# Mutating a nanobody against a Novosphingobium antibiotic biosynthesis monooxygenase

Target, antibiotic biosynthesis monooxygenase from Novosphingobium sp.: MAEKENWGLLGRMVAKPGKRDELIAALQESSRDVPGKLVYLIQLEQDDPDAFWINEVWADKASYDACLTMPQVGRGMEAIQSLVAGMEHRTETVPLGDFD

Starting nanobody, numbered sequentially along the chain: QVQLVESGGGLVQAGGSLRLSCTASGYTVERYVTAWYRQAPGKERELVAAITGSRYTNYADSVKGRFTISRDNTKNTVSLQMDSLKPEDTAVYYCNAFGFDDELNNLLSFWGQGTQVTVSS

Modelled complex:
């Protein structure tokens, strides 16, 4: 664990009514092909058609920070913001496992 | 009320320096990613430099070694020191900030109005 410090982020997103598919597409496009993104798992809630969870695993926190400075992420953020109604349970985690 | 205010633009001779400032109100800069973009006439807006809450920085290749982005938490300001300016650096420079706001439980993205930088040869 200390030698390999993978970094995780888990959260629940709520899209504006009817916008869940569009929000997911915007998230996937803004983070496409970024270095150090090991897992990007989106899970749709069965009972709320506007809600879903994202579980991310990154090589390390620095890789996540580097991603945030990429032009495509900054450009995509306005589209994402226009589609999001809220974000809940945002939690930074220590993922266990082999993600390479 | 959230605002970003740019300052420090102006006219400068090639080889000169300018320091741009982006001062935030309504949130703290250390919790957001702050970036400078620029747009020259007839061109797309492009990223110039960015700094994260943890102070990770990134620069466009065209400005590496000449520009330095920095953050001052006590003044709630992100600055862009621009040295060795070239006519190609002429553009409107915009400050952008984005991040997660704990009080609103949401992602926020804000832009300033822009400040003109003109580099004469």
């Amino acid at each position: 664990m200390a030698e390999k410090e993978n970094w995780g982020l888990l959260g629940r997103m709520v899209a504006k009514p009817g916008k869940r598919d569009e929000l997911i597409a915007a998230l996937q496009e803004s983070s496409r092909d970024v270095p150090g993104k090991l897992v990007y798992l989106i899970q749709l809630e069965q009972d709320d058609p506007d809600a879903f969870w994202i579980n991310e695993v990154w090589a390390d926190k620095a890789s996540y920070d580097a991603c945030l400075t990429m032009p495509q992420v900054g450009r995509g953020m306005e589209a994402i913001q226009s589609l999001v109604a809220g974000m809940e349970h945002r939690t930074e985690t220590v993922p266990l496992g082999d993600f390479d | 009320q959230v605002q970003l205010v740019e300052s420090g633009g102006g006219l400068v001779q090639a080889g000169g320096s300018l320091r741009l400032s982006c001062t935030a109100s309504g949130y703290t800069v250390e919790r957001y990613v702050t970036a400078w973009y620029r747009q020259a006439p007839g061109k797309e807006r492009e990223l110039v430099a960015a700094i994260t809450g943890s102070r990770y920085t990134n620069y466009a290749d065209s400005v590496k070694g000449r520009f330095t982005i920095s953050r001052d938490n006590t003044k709630n300001t992100v600055s862009l020191q621009m040295d060795s300016l070239k006519p190609e650096d002429t553009a409107v420079y915009y400050c952008n900030a984005f991040g997660f706001d704990d009080e609103l439980n949401n992602l926020l993205s804000f832009w300033g109005q822009g400040t003109q930088v003109t580099v004469s040869s």

All structures and binding effects described here were predicted by computation, and none was measured.

## p.Thr52Lys, p.Ser54Asp, p.Tyr56Leu and p.Asn58Tyr

These CDR2 mutations left the predicted interface less stable. Lys52 formed a salt bridge with target Asp65 and Tyr58 reached target Pro71, but Leu56 lost touch with target Thr69, and Asp54 gave up serine's hydrogen bond to Asp65. Replacing a donor with a like charge beside that carboxylate may have been costly. The starting nanobody remained the parent sequence.

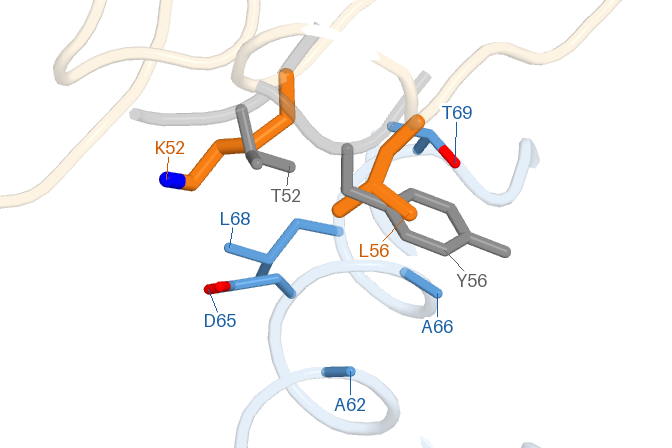
p.Tyr56Leu and p.Thr52Lys near target Asp65, Ala66, Leu68 and Thr69, with old side chains gray, new ones orange and target residues blue. In every panel, a dashed line is a polar contact in that particular model; a bond that most other predictions lack is treated as absent in the text.

## p.Asn106Lys and p.Ser109Asp

For this CDR3 mutant, predicted binding deteriorated. Asp109 traded a backbone hydrogen bond to target Gln81 for contacts with target Met77 and the Glu78 backbone, while Lys106 only grazed the target. Framework Trp111 lost its hydrogen bond to Glu78. No single change clearly explained the decline, and both mutations were dropped.

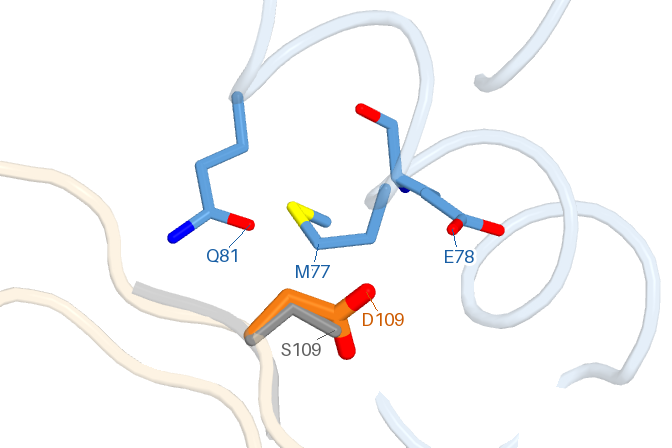
p.Ser109Asp beside target Met77, Glu78 and Gln81.

## p.Phe100Tyr and p.Ser109Glu

With this CDR3 pair, the parent sequence was outperformed in the predictions. Tyr100 kept the ring's packing on target Met87 and Arg90 and added a hydrogen bond to the Met87 backbone. Glu109 lay against target Met77, although the bonds to target Gln81 and Glu78 disappeared. The new hydroxyl plausibly helped, but was not tested alone. Both mutations were carried forward.

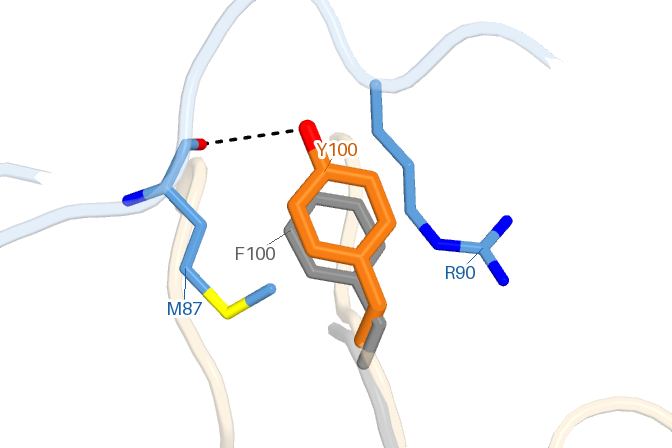
p.Phe100Tyr beside target Met87 and Arg90.

## p.Tyr56Phe and p.Asn106Gly

This pair amounted to a large downgrade in predicted binding, with no reliable binding mode. In the parent sequence, which was kept, Tyr56 rested on target Asp65, Ala66 and Thr69, and Asn106 skimmed target residues 84–87. Glycine may have loosened CDR3, but the contacts did not explain so steep a fall.

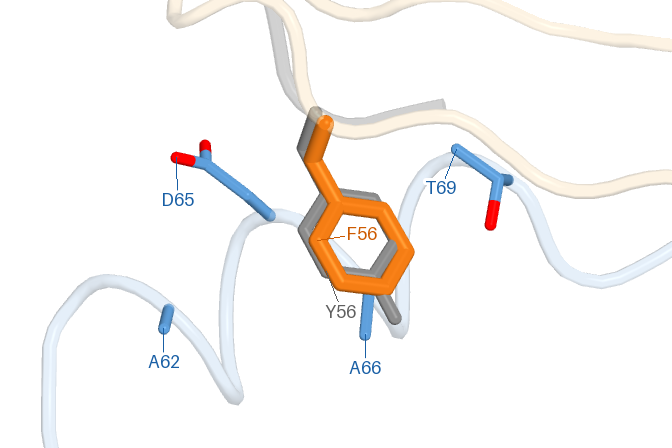
p.Tyr56Phe near target Asp65, Ala66 and Thr69.

## p.Ala50Gly, p.Asn105Tyr, p.Asn106Ser and p.Glu109Ile

With these in place, the modelled binder fell far below the parent sequence. Ile109 spread across target Met77, Glu78 and Gln81, and Tyr105 preserved the backbone pairing with target Met87. However, Gly50 and Tyr56 lost their packing on target Thr69, and Leu107 left Met87. Those losses perhaps outweighed new hydrogen bonds from Leu107 and Trp111. The mutant was discarded.

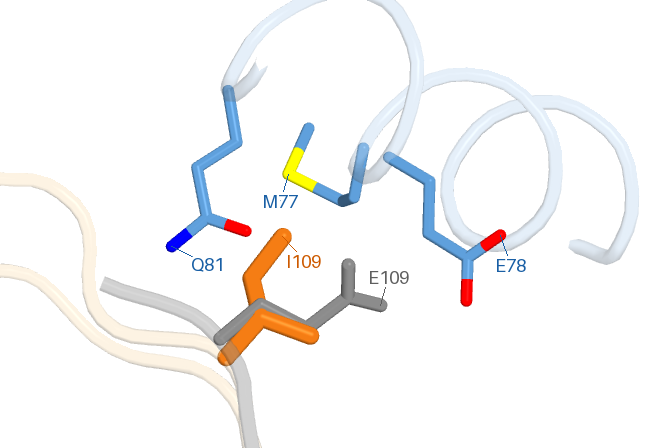
p.Glu109Ile beside target Met77, Glu78 and Gln81.

## p.Tyr56Ala, p.Phe98His, p.Asn105Gln and p.Glu109Thr

The computed interface was less stable after these mutations. Ala56 touched only target Asp65, which Thr52 no longer packed against. His98 still met target Met77, though a polar ring may suit methionine less well. Gln105 kept its backbone pairing, and hydrogen bonds to target Gln81 and Glu78 returned, without rescuing the mutant. The parent sequence stood.

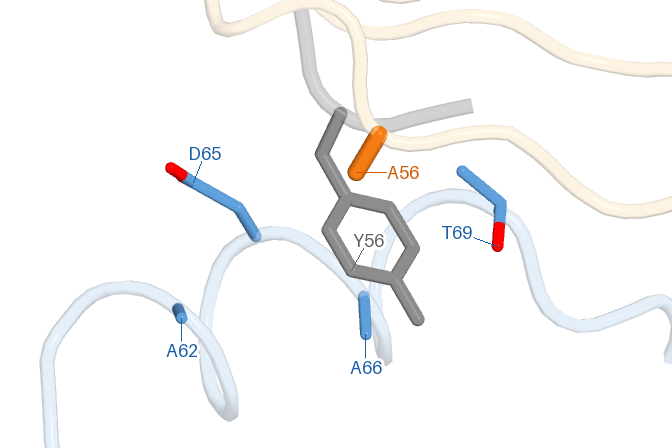
p.Tyr56Ala near target Asp65, Ala66 and Thr69.

## p.Tyr100Ser and p.Leu107Ile

Predicted binding deteriorated sharply for this mutant, which could not be placed with confidence and was set aside. Tyr100 and Leu107 had both packed on target Met87, with Leu107 also covering target Met77. Removing a ring and shifting a branch point probably disturbed this hydrophobic cluster.

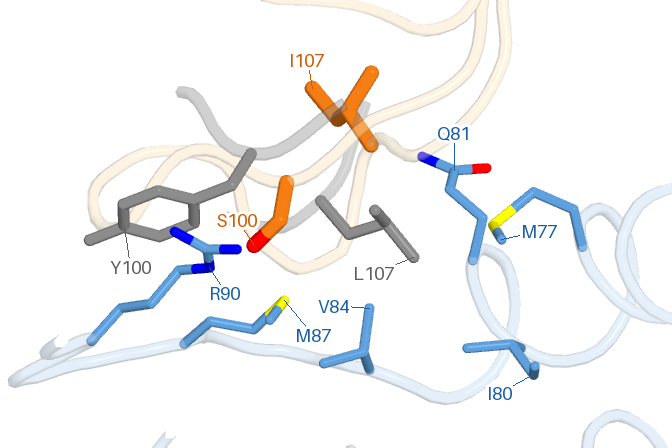
p.Tyr100Ser and p.Leu107Ile, overlaid on the earlier pose, near target Met77, Met87 and Arg90.

## p.Tyr56Pro and p.Tyr100Phe

Against this pair, the parent sequence remained by far the better predicted binder, and the mutant's placement was uncertain. Phe100 lacked the hydroxyl that had bonded to target Met87, but the starting nanobody had docked without it. Proline, which restricts the backbone, was therefore the likelier problem, in CDR2.

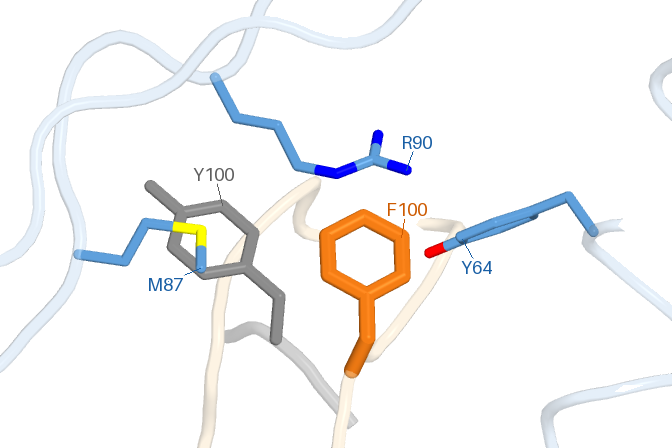
p.Tyr100Phe near target Met87 and Arg90.

## p.Val33Arg and p.Thr52Asn

These mutations were a severe downgrade in the predictions, yielded no dependable complex, and were dropped. Val33 in CDR1 had packed on target Leu68, and Thr52 on target Asp65. A long, charged arginine was plausibly a poor partner for leucine, although Asn52 may have contributed.

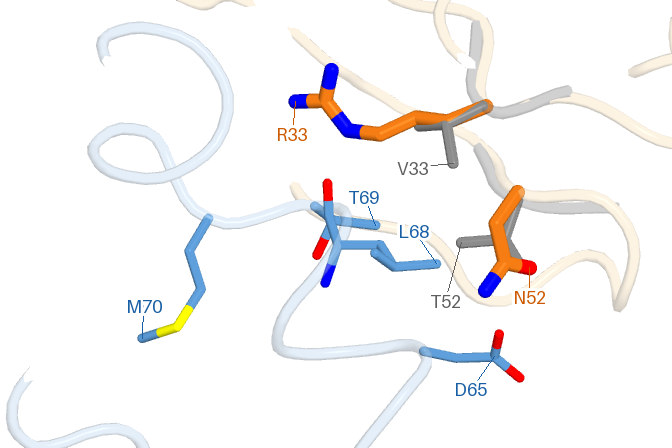
p.Val33Arg and p.Thr52Asn, overlaid on the earlier pose, near target Asp65 and Leu68.

## p.Ser54His and p.Tyr100Trp

Carrying this pair, the binder was predicted to underperform the parent sequence badly and found no convincing orientation. Ser54 had hydrogen-bonded to target Asp65, and Tyr100 to the target Met87 backbone. Both replacements were bulkier and may have crowded their sites. Neither was kept.

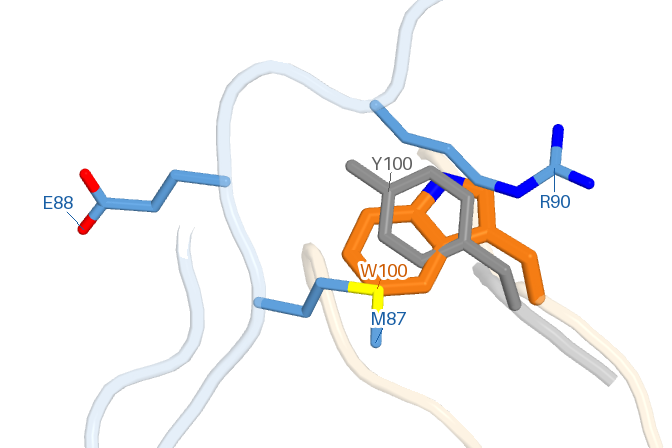
p.Tyr100Trp near target Met87, Glu88 and Arg90.

## p.Tyr56Asn and p.Tyr100Gln

The predicted interface became much less stable, with no trustworthy geometry, so the parent sequence stayed. Amides replaced rings that had rested on the target helix at Asp65 and on target Met87 and Arg90. Gln100 could still donate a hydrogen bond, but presumably could not replace the broad aromatic face.

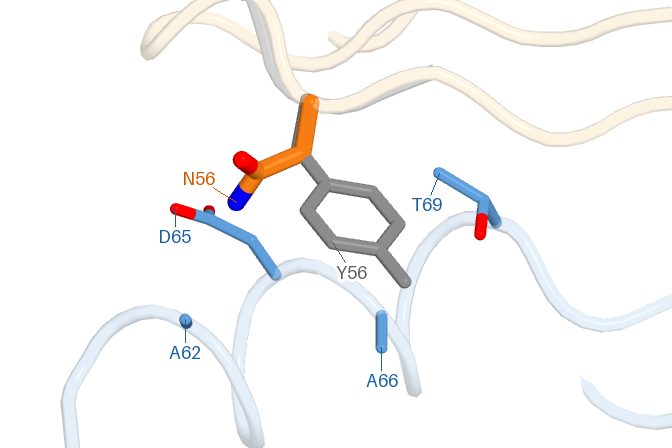
p.Tyr56Asn, overlaid on the earlier pose, near target Asp65, Ala66 and Thr69.

## p.Asn58Asp and p.Leu107Tyr

Expected binding deteriorated greatly for this mutant, whose docking was unresolved. Asn58 had hydrogen-bonded to the target Thr69 backbone, and aspartate lacks its amide donor. Tyrosine may also have been too large for Leu107's place against target Met77 and Met87. Both mutations were abandoned.

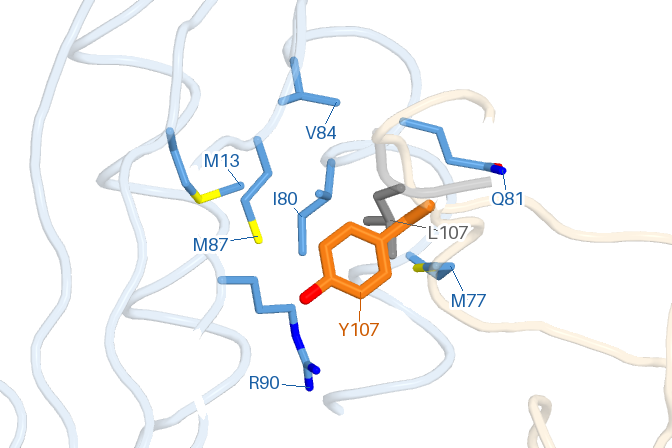
p.Leu107Tyr near target Met77, Gln81 and Met87.

## p.Thr52Ser and p.Gly53Ser

With these CDR2 mutations, the parent sequence was overtaken as a predicted binder. Thr52 had only packed on target Asp65, and Gly53 had made no lasting contact; now both serines hydrogen-bonded to Asp65. Small hydroxyl donors suit a carboxylate, which probably explained the gain. In CDR3, Phe98 gained target Leu68, and Leu107 exchanged target Met87 for Gln81. This mutant became the parent sequence.

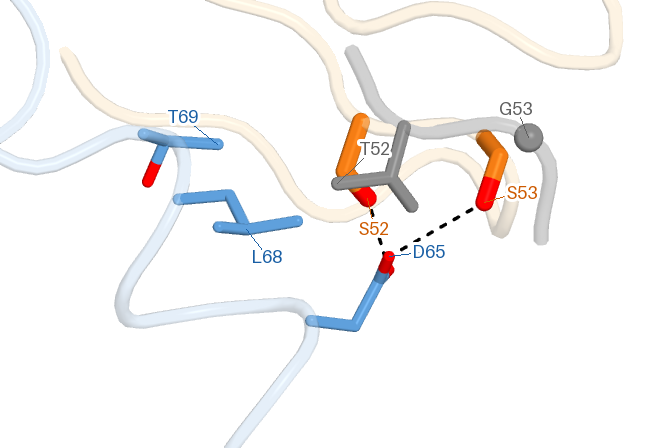
p.Thr52Ser and p.Gly53Ser beside target Asp65, Leu68 and Thr69.

## p.Val33Thr and p.Tyr56Ala

This pair was roughly neutral for predicted binding. Thr33, shaped much like valine, still packed on target Leu68. Tyr56 by now rested only on target Ala66, a contact that alanine preserved, suggesting that the ring was dispensable in this setting. The parent sequence was retained.

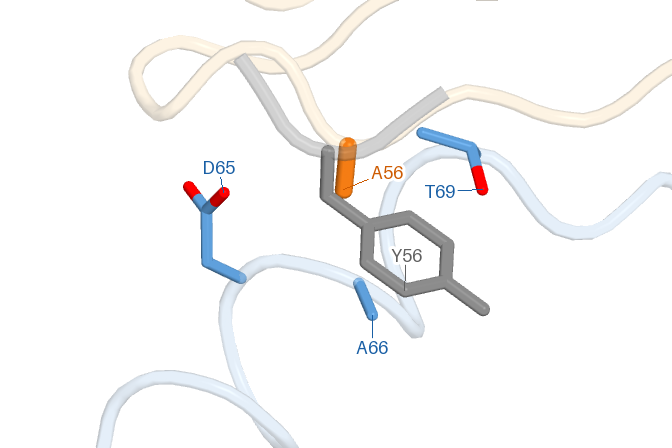
p.Tyr56Ala beside target Asp65, Ala66 and Thr69.

## p.Ser54Gly, p.Arg55Gly, p.Tyr56Ala and p.Asn105Gln

With these in place, the modelled binder outperformed the parent sequence. Gly54 lost the side-chain hydrogen bond to target Asp65 but kept the backbone one, and Gly55, like arginine, only brushed that residue. Ala56 still met target Ala66, and Gln105 still paired with the target Met87 backbone. No new contact explained the gain, though a trimmer CDR2 may have settled more easily around Asp65. All four were carried forward.

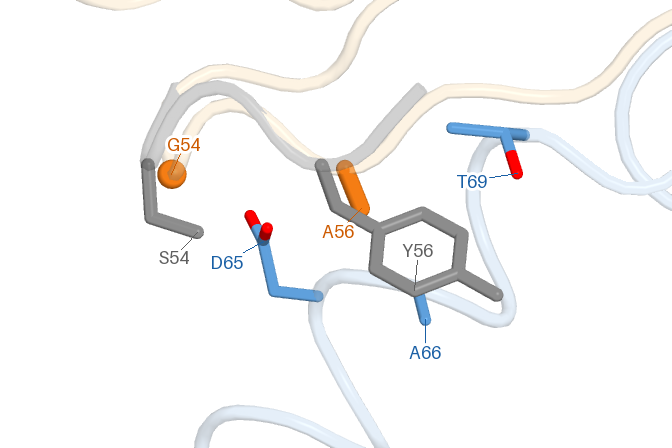
p.Tyr56Ala and p.Ser54Gly beside target Asp65, Ala66 and Thr69.

## p.Ser52His and p.Phe98Ile

These mutations left the computed interface far less stable and its arrangement unclear. Histidine replaced a compact donor to target Asp65, while isoleucine replaced a ring spanning target Leu68 and Met77. Either change could have spoiled the fit, and neither was adopted.

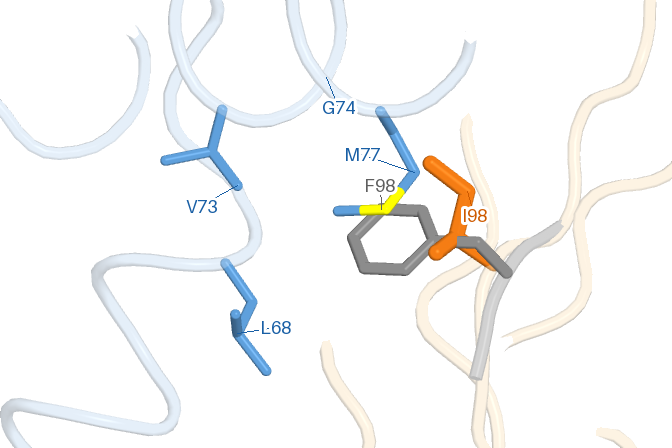
p.Phe98Ile, overlaid on the earlier pose, near target Leu68 and Met77.

## p.Ala50Pro, p.Ser53Leu, p.Phe98Leu and p.Tyr100Phe

For this mutant, predicted binding fell steeply, and no credible complex emerged. Leu53 and Phe100 lacked the hydroxyls that had bonded to target Asp65 and Met87. Leu98 removed an aromatic ring, and Pro50 may have distorted the backbone facing target Thr69. These effects could not be separated, and the parent sequence stood.

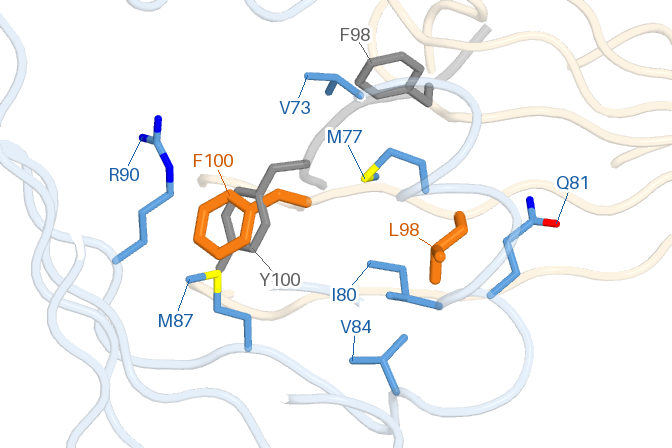
p.Tyr100Phe and p.Phe98Leu near target Met77, Met87 and Arg90.

## p.Ser52Ile and p.Gly55Ser

Compared with this mutant, which lacked a well-defined binding mode, the parent sequence stayed much the better predicted binder. Ile52 put a nonpolar side chain where serine had hydrogen-bonded to target Asp65, a likely mismatch. Position 55 had scarcely touched the target, so any effect of Ser55 was probably on loop shape.

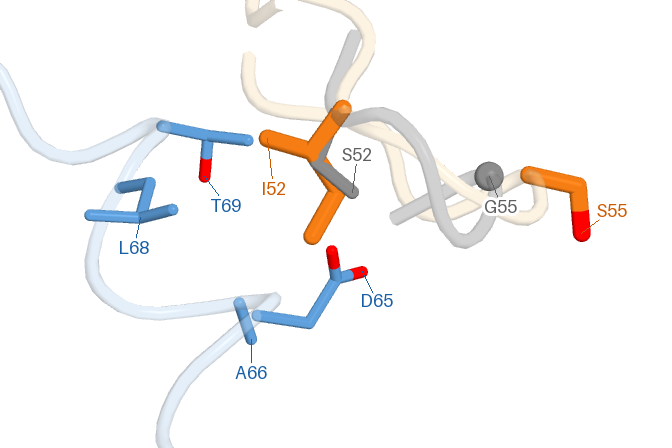
p.Ser52Ile and p.Gly55Ser, overlaid on the earlier pose, near target Asp65 and Ala66.

## p.Val33Ile and p.Glu109Met

This pair proved about neutral for predicted binding and was not adopted. Ile33 maintained the packing on target Leu68. Met109 lay on target Met77 and Glu78 as glutamate had, but without its hydrogen bond to the Glu78 backbone, suggesting that neither that bond nor the charge was essential.

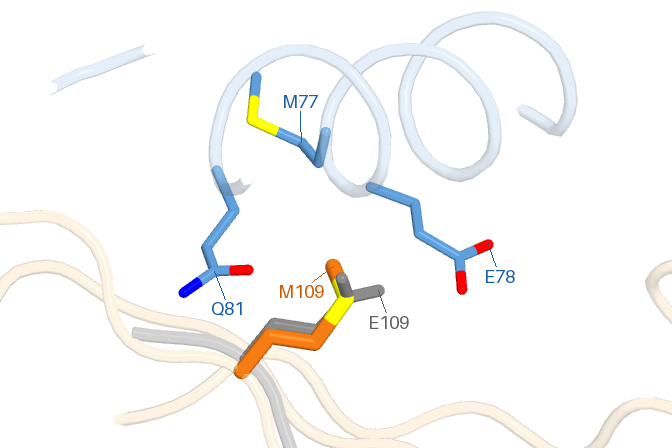
p.Glu109Met beside target Met77, Glu78 and Gln81.

## What the predictions favored at this target

The best design carried p.Thr52Ser, p.Gly53Ser, p.Ser54Gly, p.Arg55Gly, p.Tyr56Ala, p.Phe100Tyr, p.Asn105Gln and p.Ser109Glu. It was predicted to bind far better than the starting nanobody, through a confidently modelled interface.

Its sequence: QVQLVESGGGLVQAGGSLRLSCTASGYTVERYVTAWYRQAPGKERELVAAISSGGATNYADSVKGRFTISRDNTKNTVSLQMDSLKPEDTAVYYCNAFGYDDELQNLLEFWGQGTQVTVSS

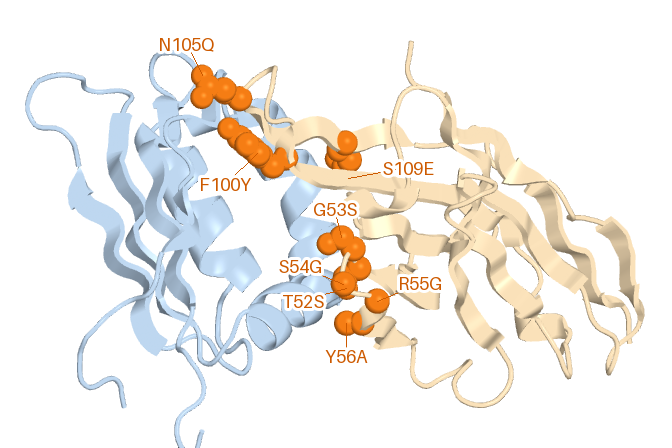
The final complex, with the target pale blue, the binder pale orange and side chains that differ from the start as orange spheres.

The predictions favored a compact CDR2 around target Asp65, with hydrogen bonds from Ser52, Ser53 and the Gly54 backbone, and small residues at binder positions 55 and 56. Nearby, binder Ala50 and Asn58 held target Thr69, and framework Leu47 met target Pro71. Valine, threonine and isoleucine at binder position 33 all suited target Leu68.

In CDR3, they favored Phe98 and Leu107 against target Met77, and Tyr100 packing on target Met87 and Arg90 while bonding to the Met87 backbone. Binder position 105 paired through its backbone with varied side chains, Asn106 bonded to the target Ala85 backbone, and position 109 accepted glutamate or methionine.

Because mutations always came in groups, the warnings are inferences. The predictions disfavored mutants with bulky residues at binder positions 52–54, proline at 50 or 56, arginine at 33, aspartate at 54 or 58, or replacements for Phe98, Tyr100, Asn106 and Leu107.